# Mutating a nanobody against a Clostridium kluyveri thioesterase

The target is a predicted thioesterase from Clostridium kluyveri.

Target sequence: MDYKKLIEKRNKPGDFATDIGVKILEIREGYACGELLIKKVHINPINAVHGGVIFTFADMVGASSTAFCENRVATLNGTINFLNAAIGVEKLIAEASVIKHGKNTMVVNVNITDEKETFVASTTFTYYILKKMKITFEDEN

Starting nanobody, numbered sequentially along the chain: QVQLQESGGGLVQAGGSLRLSCAVSGIDFDGAWLYWYRQAPGKQRELVAIIDKKGRIGYADSAKGRFTISRDNTKNTVYLQMDNLKPEDTAVYYCNAQSSSGSYWGQGTQVTVSS

Predicted starting complex, target first:
Amino acid sequence: MDYKKLIEKRNKPGDFATDIGVKILEIREGYACGELLIKKVHINPINAVHGGVIFTFADMVGASSTAFCENRVATLNGTINFLNAAIGVEKLIAEASVIKHGKNTMVVNVNITDEKETFVASTTFTYYILKKMKITFEDEN
Amino acid sequence: QVQLQESGGGLVQAGGSLRLSCAVSGIDFDGAWLYWYRQAPGKQRELVAIIDKKGRIGYADSAKGRFTISRDNTKNTVYLQMDNLKPEDTAVYYCNAQSSSGSYWGQGTQVTVSS
């Protein structure tokens, strides 16, 4: 798997993740890392990053960590523990690790920190492996 | 064989302290993300603290300012120092290790805080 090409594809403008501001920084076997630069659209009236933005960010980076299976995945469930409010932060960093690779599913842990290395959230996602949908580099849609 | 063994629980009066230990074998401890959870009777298991492979630490609100998580990679052991204990801290405390090979749980250690 050419992870550098995959990162370029997933960071293409016009996708939902890139429209939110998610940038995938690294993908390797069972791992992914991404960042989210915080903009006004991400922030609620008390200047905290919306919990839904944090969840979406974690899910997108979590899905990228599963790329070594060479199939697309769908999110079955996710849980999130908010550890610190993200108030006045400049960016968030997500690190995803596959912790179980089952026959039809993967379990992924995604931890979210800010630029000062404060833990913002800890998450766990279960992904279903879409065995009829291979990851390709020719998929422009 | 992956093994996680918690110790250090017991009965303590409110305001007291306990130090929990979790000895881990059979996994790449240095590369593992380490967690303490607790479960009170009739309640869902809840996260207490996390320490990642780089030593970065997070606490649930209930633990902040009173509990300290740490890891010793030379002993493959994660610790939870619990200070100023309250009756609501009464629970079975579990360690959890997450590595590239999977997620593993200890059997738990009982902490009971009396008023």
């Amino acid at each position: 798997m050419d992870y550098k090409k995959l990162i370029e594809k997933r960071n293409k403008p016009g996708d939902f993740a890139t429209d939110i501001g998610v940038k995938i920084l690294e993908i390797r076997e069972g791992y992914a890392c991404g960042e989210l630069l915080i903009k006004k659209v991400h922030i609620n009236p008390i200047n905290a990053v919306h919990g839904g933005v944090i969840f979406t960010f974690a899910d997108m980076v979590g899905a990228s960590s599963t790329a070594f299976c060479e199939n697309r995945v769908a999110t079955l469930n996710g849980t999130i523990n908010f550890l610190n409010a993200a108030i006045g932060v400049e960016k968030l960093i997500a690190e995803a690790s596959v912790i179980k690779h089952g026959k039809n599913t993967m379990v992924v842990n995604v931890n979210i920190t800010d630029e000062k290395e404060t833990f913002v959230a800890s998450t766990t996602f279960t992904y279903y492996i879409l065995k009829k949908m291979k990851i390709t580099f020719e998929d422009e849609n | 064989q992956v093994q996680l063994q918690e110790s250090g629980g017991g009965l303590v009066q409110a305001g007291g302290s306990l130090r929990l230990s979790c000895a881990v074998s059979g996994i790449d401890f240095d590369g593992a993300w380490l967690y303490w959870y607790r479960q009170a009777p009739g309640k869902q298991r809840e996260l207490v603290a996390i320490i990642d492979k780089k030593g970065r630490i997070g606490y649930a609100d209930s633990a902040k300012g009173r509990f300290t998580i740490s890891r010793d990679n030379t002993k493959n052991t994660v610790y939870l120092q619990m200070d100023n204990l309250k009756p609501e801290d009464t629970a079975v405390y579990y360690c959890n290790a997450q590595s590239s090979s999977g997620s593993y749980w200890g059997q738990g250690t009982q902490v009971t805080v009396s008023s």

All structures and effects on binding here are computed predictions, not measurements.

## Step 1: W to I at position 33, K to P at position 53

Binder W33 is in CDR1 and K53 in CDR2. The starting design has no reliable pose, so their contacts are unknown. Gain, loss or no change in predicted binding?

Result: Gain, and this becomes the running best. I33 grazes target N109 and N111, while P53 makes no lasting contact. A smaller side chain or a stiffer loop may help the binder settle, but the two effects cannot be separated.

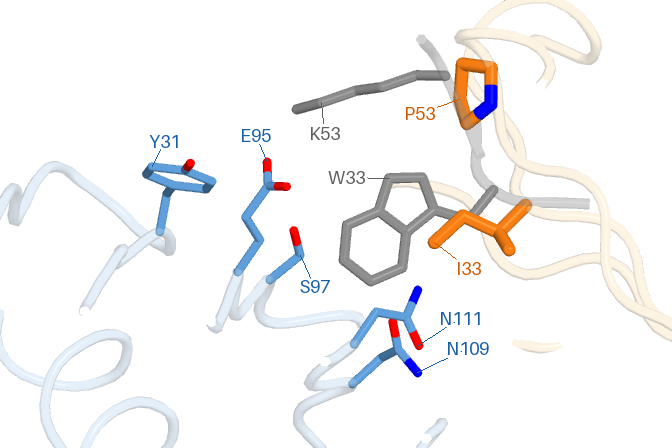
W to I at position 33 and K to P at position 53, with target Y31, E95, S97, N109 and N111; old side chains are gray, new ones orange and target residues blue. The close-ups each come from a single predicted structure, whose polar contacts are dashed; the discussion ignores those that don't recur across predictions.

## Step 2: D to N at position 52

Binder D52, in CDR2, rests against target F119. Does predicted binding go down?

Result: No, it goes up, and the mutation is kept. N52 still rests on F119, although binder R56 loses its salt bridge to target E95. A neutral amide may suit an aromatic neighbor better than a charged carboxylate does.

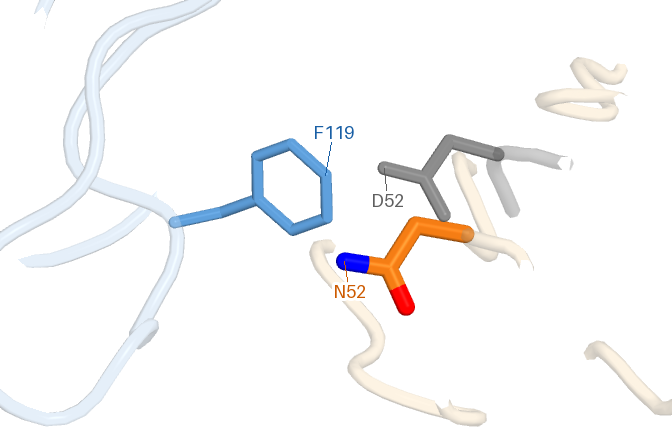
D to N at position 52, with target F119.

## Step 3: R to K at position 56, I to S at position 57

In CDR2, R56 lies against target E117 and F119, and I57 brushes F119. Is this pair bad news for predicted binding?

Result: No, it's good news, and both mutations carry forward. K56 leans on E117 alone, keeping a positive charge near that acid, and S57 still brushes F119. These contacts do not explain the gain.

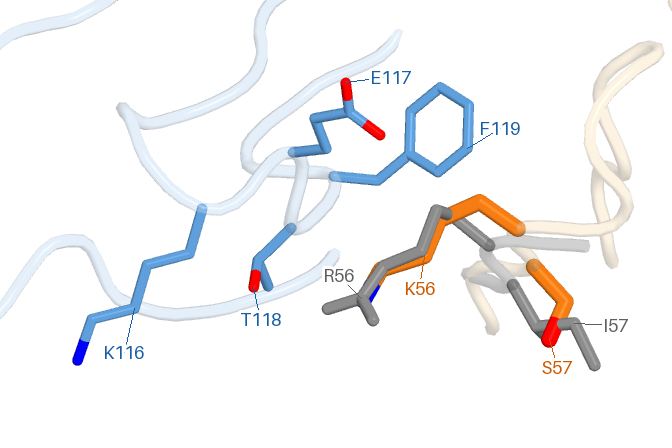
R to K at position 56 and I to S at position 57, with target K116, E117, T118 and F119.

## Step 4: G to A at position 58, Y to A at position 59, S to D at position 103

CDR2 residues G58 and Y59 skim target F119 and L83 respectively. S103, in CDR3, sits against target I99. Gain, loss or no change?

Result: A large predicted loss, so the running best stands. No reliable pose remains. A charge beside hydrophobic I99 could be costly, as could losing the tyrosine ring.

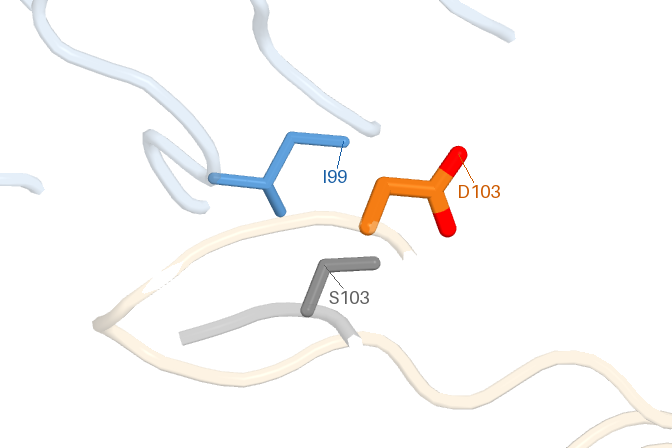
S to D at position 103, with target I99.

## Step 5: Y to E at position 35

Binder Y35, in CDR1, hydrogen-bonds to target N109 and N111. Does modelled binding fall?

Result: Yes, sharply, and the mutation is dropped. The model finds no convincing pose. Glutamate can accept hydrogen bonds, but it is shorter, charged and ringless, so it probably cannot stand in for tyrosine against these strand residues.

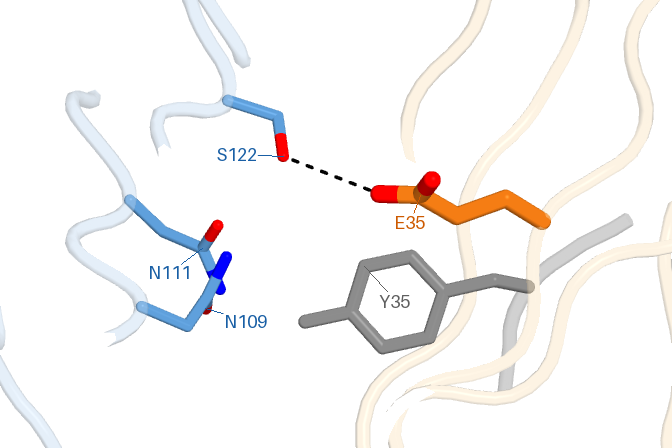
Y to E at position 35, with target N109, N111 and S122.

## Step 6: G to A at position 58, Q to H at position 98

G58 skims target F119, and Q98, in CDR3, packs against target I99 and N109. Is this bad news for computed binding?

Result: Neither good nor bad, and the running best stays. A58 now presses on target L83 and F119, and H98 keeps glutamine's partners, but binder K56 loses its packing on target E117. These changes may offset each other. Alanine at 58 looks unlikely to explain step 4 by itself.

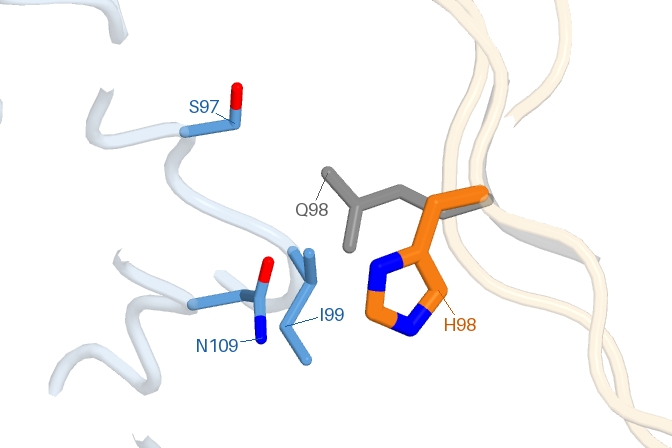
Q to H at position 98, with target S97, I99 and N109.

## Step 7: K to L at position 56, Y to I at position 59, S to L at position 103

Binder K56 leans on target E117, Y59 grazes L83, and S103 sits against I99. Gain, loss or no change?

Result: A large predicted loss, and all three are discarded. There is no trustworthy pose. Leucine may be a poor neighbor for acidic E117, or too bulky at 103, but no single cause can be identified.

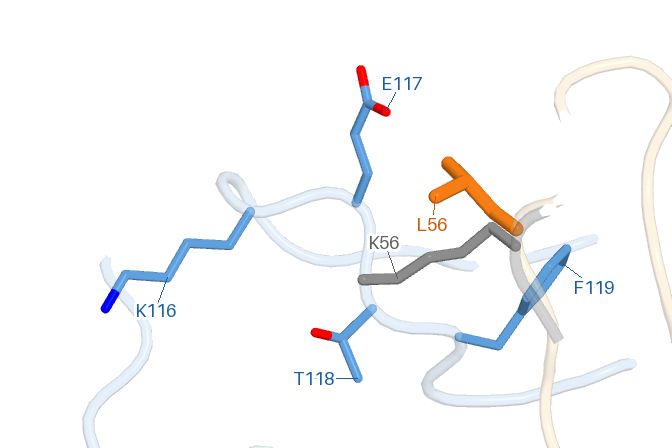
K to L at position 56, with target K116, E117, T118 and F119.

## Step 8: G to S at position 55, Q to H at position 98

G55, in CDR2, has no lasting target contact, while Q98 lies against target I99 and N109. Is binding expected to weaken?

Result: No, it stays about level, and neither mutation is kept. S55 also makes no lasting contact, and H98 meets the same two residues as before. Histidine seems a fair substitute for glutamine here, being polar and similar in reach.

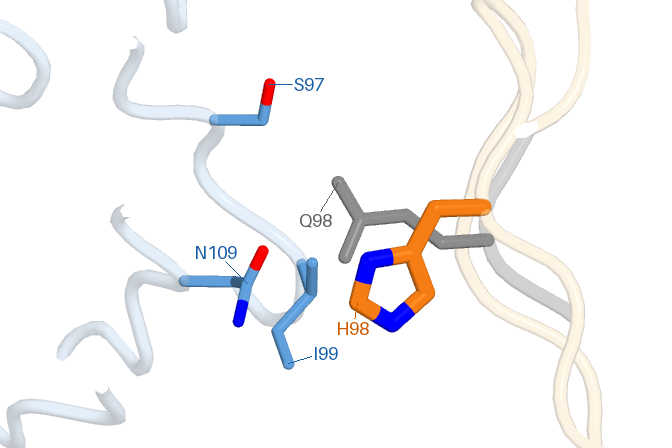
Q to H at position 98, with target S97, I99 and N109.

## Step 9: Y to S at position 35, I to Q at position 50, G to F at position 58

Y35 hydrogen-bonds to target N109 and N111. In CDR2, I50 packs against target F119, which G58 skims. Is this bad news for predicted binding?

Result: Yes, very bad news, and the running best is unchanged. No dependable pose emerges. Serine may be too short to reach the asparagines, glutamine too polar for F119, or phenylalanine too large for the space at 58.

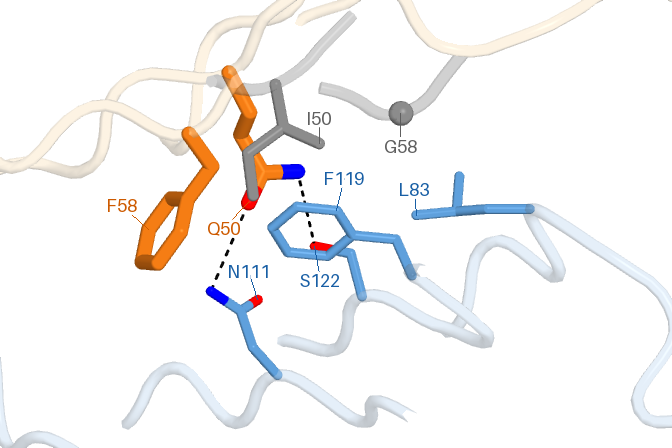
I to Q at position 50 and G to F at position 58, with target L83, N111, F119 and S122.

## Step 10: Y to Q at position 59, S to M at position 103

Binder Y59 grazes target L83, and S103 rests on target I99. Gain, loss or no change?

Result: A predicted loss, so the pair is set aside. Q59 and M103 keep the same partners, so the contacts offer no explanation. As in steps 4 and 7, both positions change together, and either could be the sensitive one.

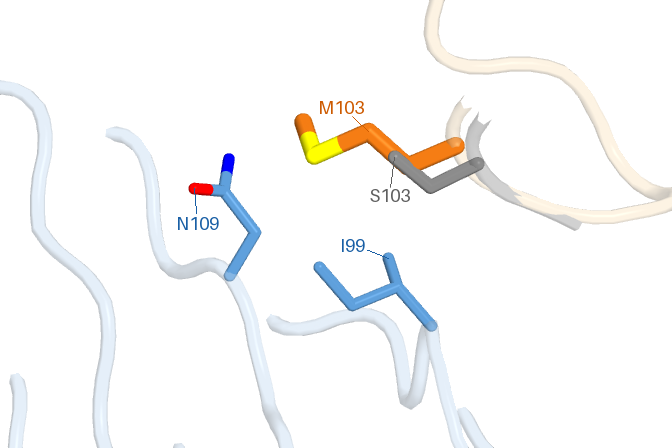
S to M at position 103, with target I99 and N109.

## Step 11: Y to I at position 35

The old residue is again the tyrosine that hydrogen-bonds to target N109 and N111. Does computed binding go down?

Result: Yes, a long way, and Y35 stays. I35 makes no lasting target contact, and a new hydrogen bond from binder Q98 to N111 does not compensate. Since both an acidic and a hydrophobic replacement fare badly, this site probably needs tyrosine's combination of ring, reach and hydroxyl.

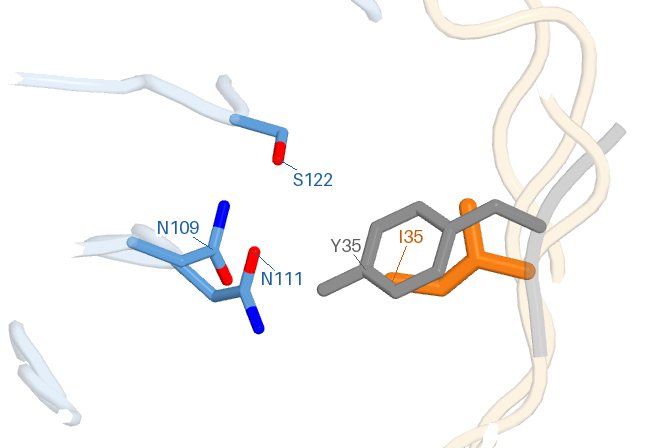
Y to I at position 35, with target N109, N111 and S122.

## Step 12: N to D at position 52, K to R at position 56, S to A at position 103

Binder N52 lies against target F119, K56 against E117, and S103 against I99. Is this bad news for modelled binding?

Result: Yes, the loss is large, and nothing carries forward. No reliable pose is found. Two mutations restore residues replaced in steps 2 and 3, which may undo those gains, though losing the serine hydroxyl could also matter.

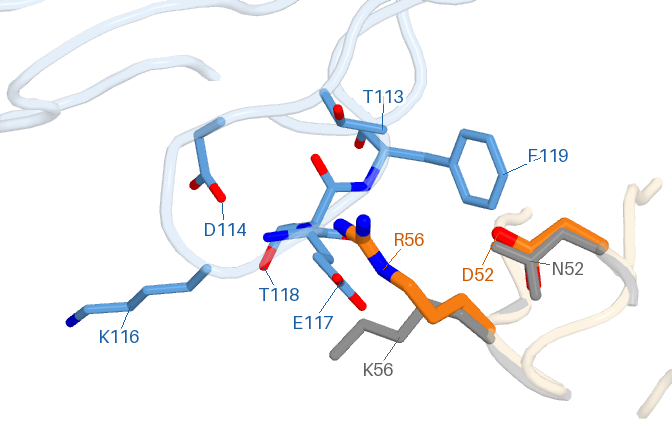
K to R at position 56 and N to D at position 52, overlaid on the earlier design's pose, with target T113, D114, K116, E117, T118 and F119.

## Step 13: A to V at position 32, G to A at position 58, Q to H at position 98

A32, in CDR1, makes no lasting target contact. G58 skims target F119, and Q98 packs against I99 and N109. Gain, loss or no change?

Result: A predicted gain, giving a new running best. As in step 6, A58 presses on target L83 and F119, H98 keeps its partners, and binder K56 loosens from target E117. Only V32 distinguishes this design from that one, so it appears to tip the balance. It has no steady contact itself and may act by shaping CDR1.

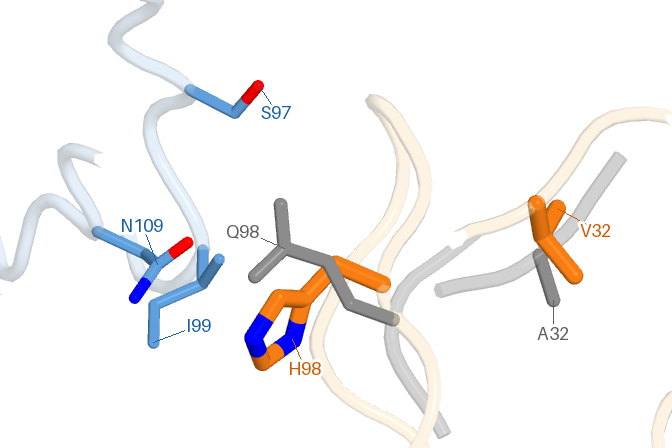
Q to H at position 98 and A to V at position 32, with target S97, I99 and N109.

## Step 14: K to S at position 56, S to F at position 99

Binder K56 now only brushes the target loop from K116 to F119. Binder S99, in CDR3, has no lasting contact. Does predicted binding drop?

Result: No, it stays about level, and the running best holds. S56 hydrogen-bonds to the backbone of target E117, while F99 finds no steady partner. That bond may make up for lysine's light contacts, suggesting that a positive charge is not essential at 56.

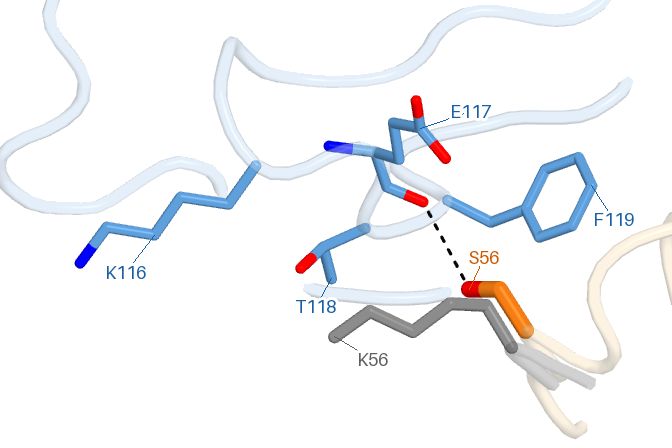
K to S at position 56, with target K116, E117, T118 and F119.

## Step 15: S to L at position 101, G to Y at position 102

In CDR3, S101 has no lasting target contact and G102 grazes target I99. Is this bad news for expected binding?

Result: No, it's good news, and both are kept. L101 packs against target V98, Y102 brushes V98 and I99, and binder K56 settles back onto target E117. The larger side chains probably cover more of this hydrophobic stretch of strand, though their shares cannot be separated.

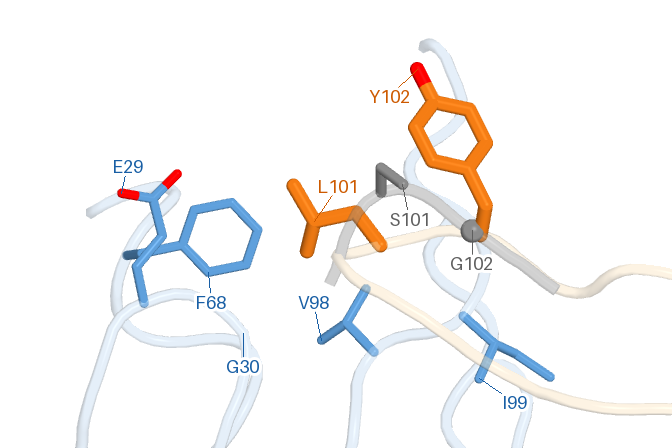
S to L at position 101 and G to Y at position 102, with target E29, G30, F68, V98 and I99.

## What this target wants from a binder

The overall best design combines steps 1, 2, 3, 13 and 15. It has a confidently modelled interface and is predicted to bind far better than the start.

Final sequence: QVQLQESGGGLVQAGGSLRLSCAVSGIDFDGVILYWYRQAPGKQRELVAIINPKGKSAYADSAKGRFTISRDNTKNTVYLQMDNLKPEDTAVYYCNAHSSLYSYWGQGTQVTVSS

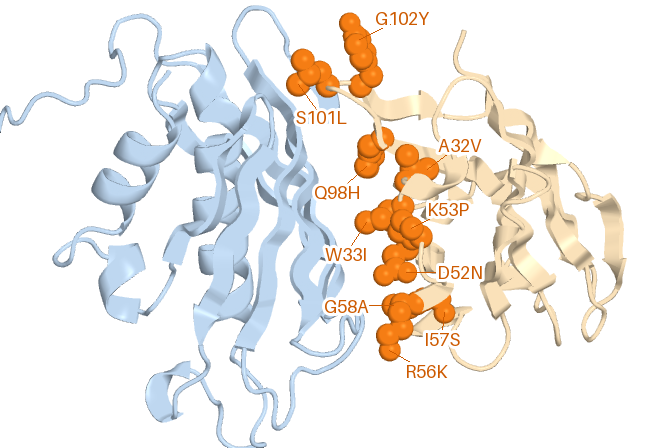
The final complex, with the target pale blue, the binder pale orange and side chains that differ from the start as orange spheres.

The predictions most clearly favor tyrosine at binder position 35, hydrogen-bonded to target N109 and N111. Around target F119 they favor uncharged side chains: I50, N52 and a small A58, which also reaches target L83. In the framework, binder L47 packs against target N81 and L83, and K64 hydrogen-bonds to the L83 backbone. Target E117 takes a salt bridge from binder K54 and packing from K56, where serine also seems tolerated.

Along the target strand carrying V98 and I99, the predictions favor the bulky CDR3 pair L101 and Y102. Histidine or glutamine at binder position 98 lies against target I99 and N109, and binder S103 packs on I99 while pairing with it backbone to backbone. Valine at binder position 32 appears to help indirectly.

The predictions argue against replacing Y35 or restoring aspartate at 52. They also suggest leaving Y59 and S103 alone, although those two were only changed alongside other mutations.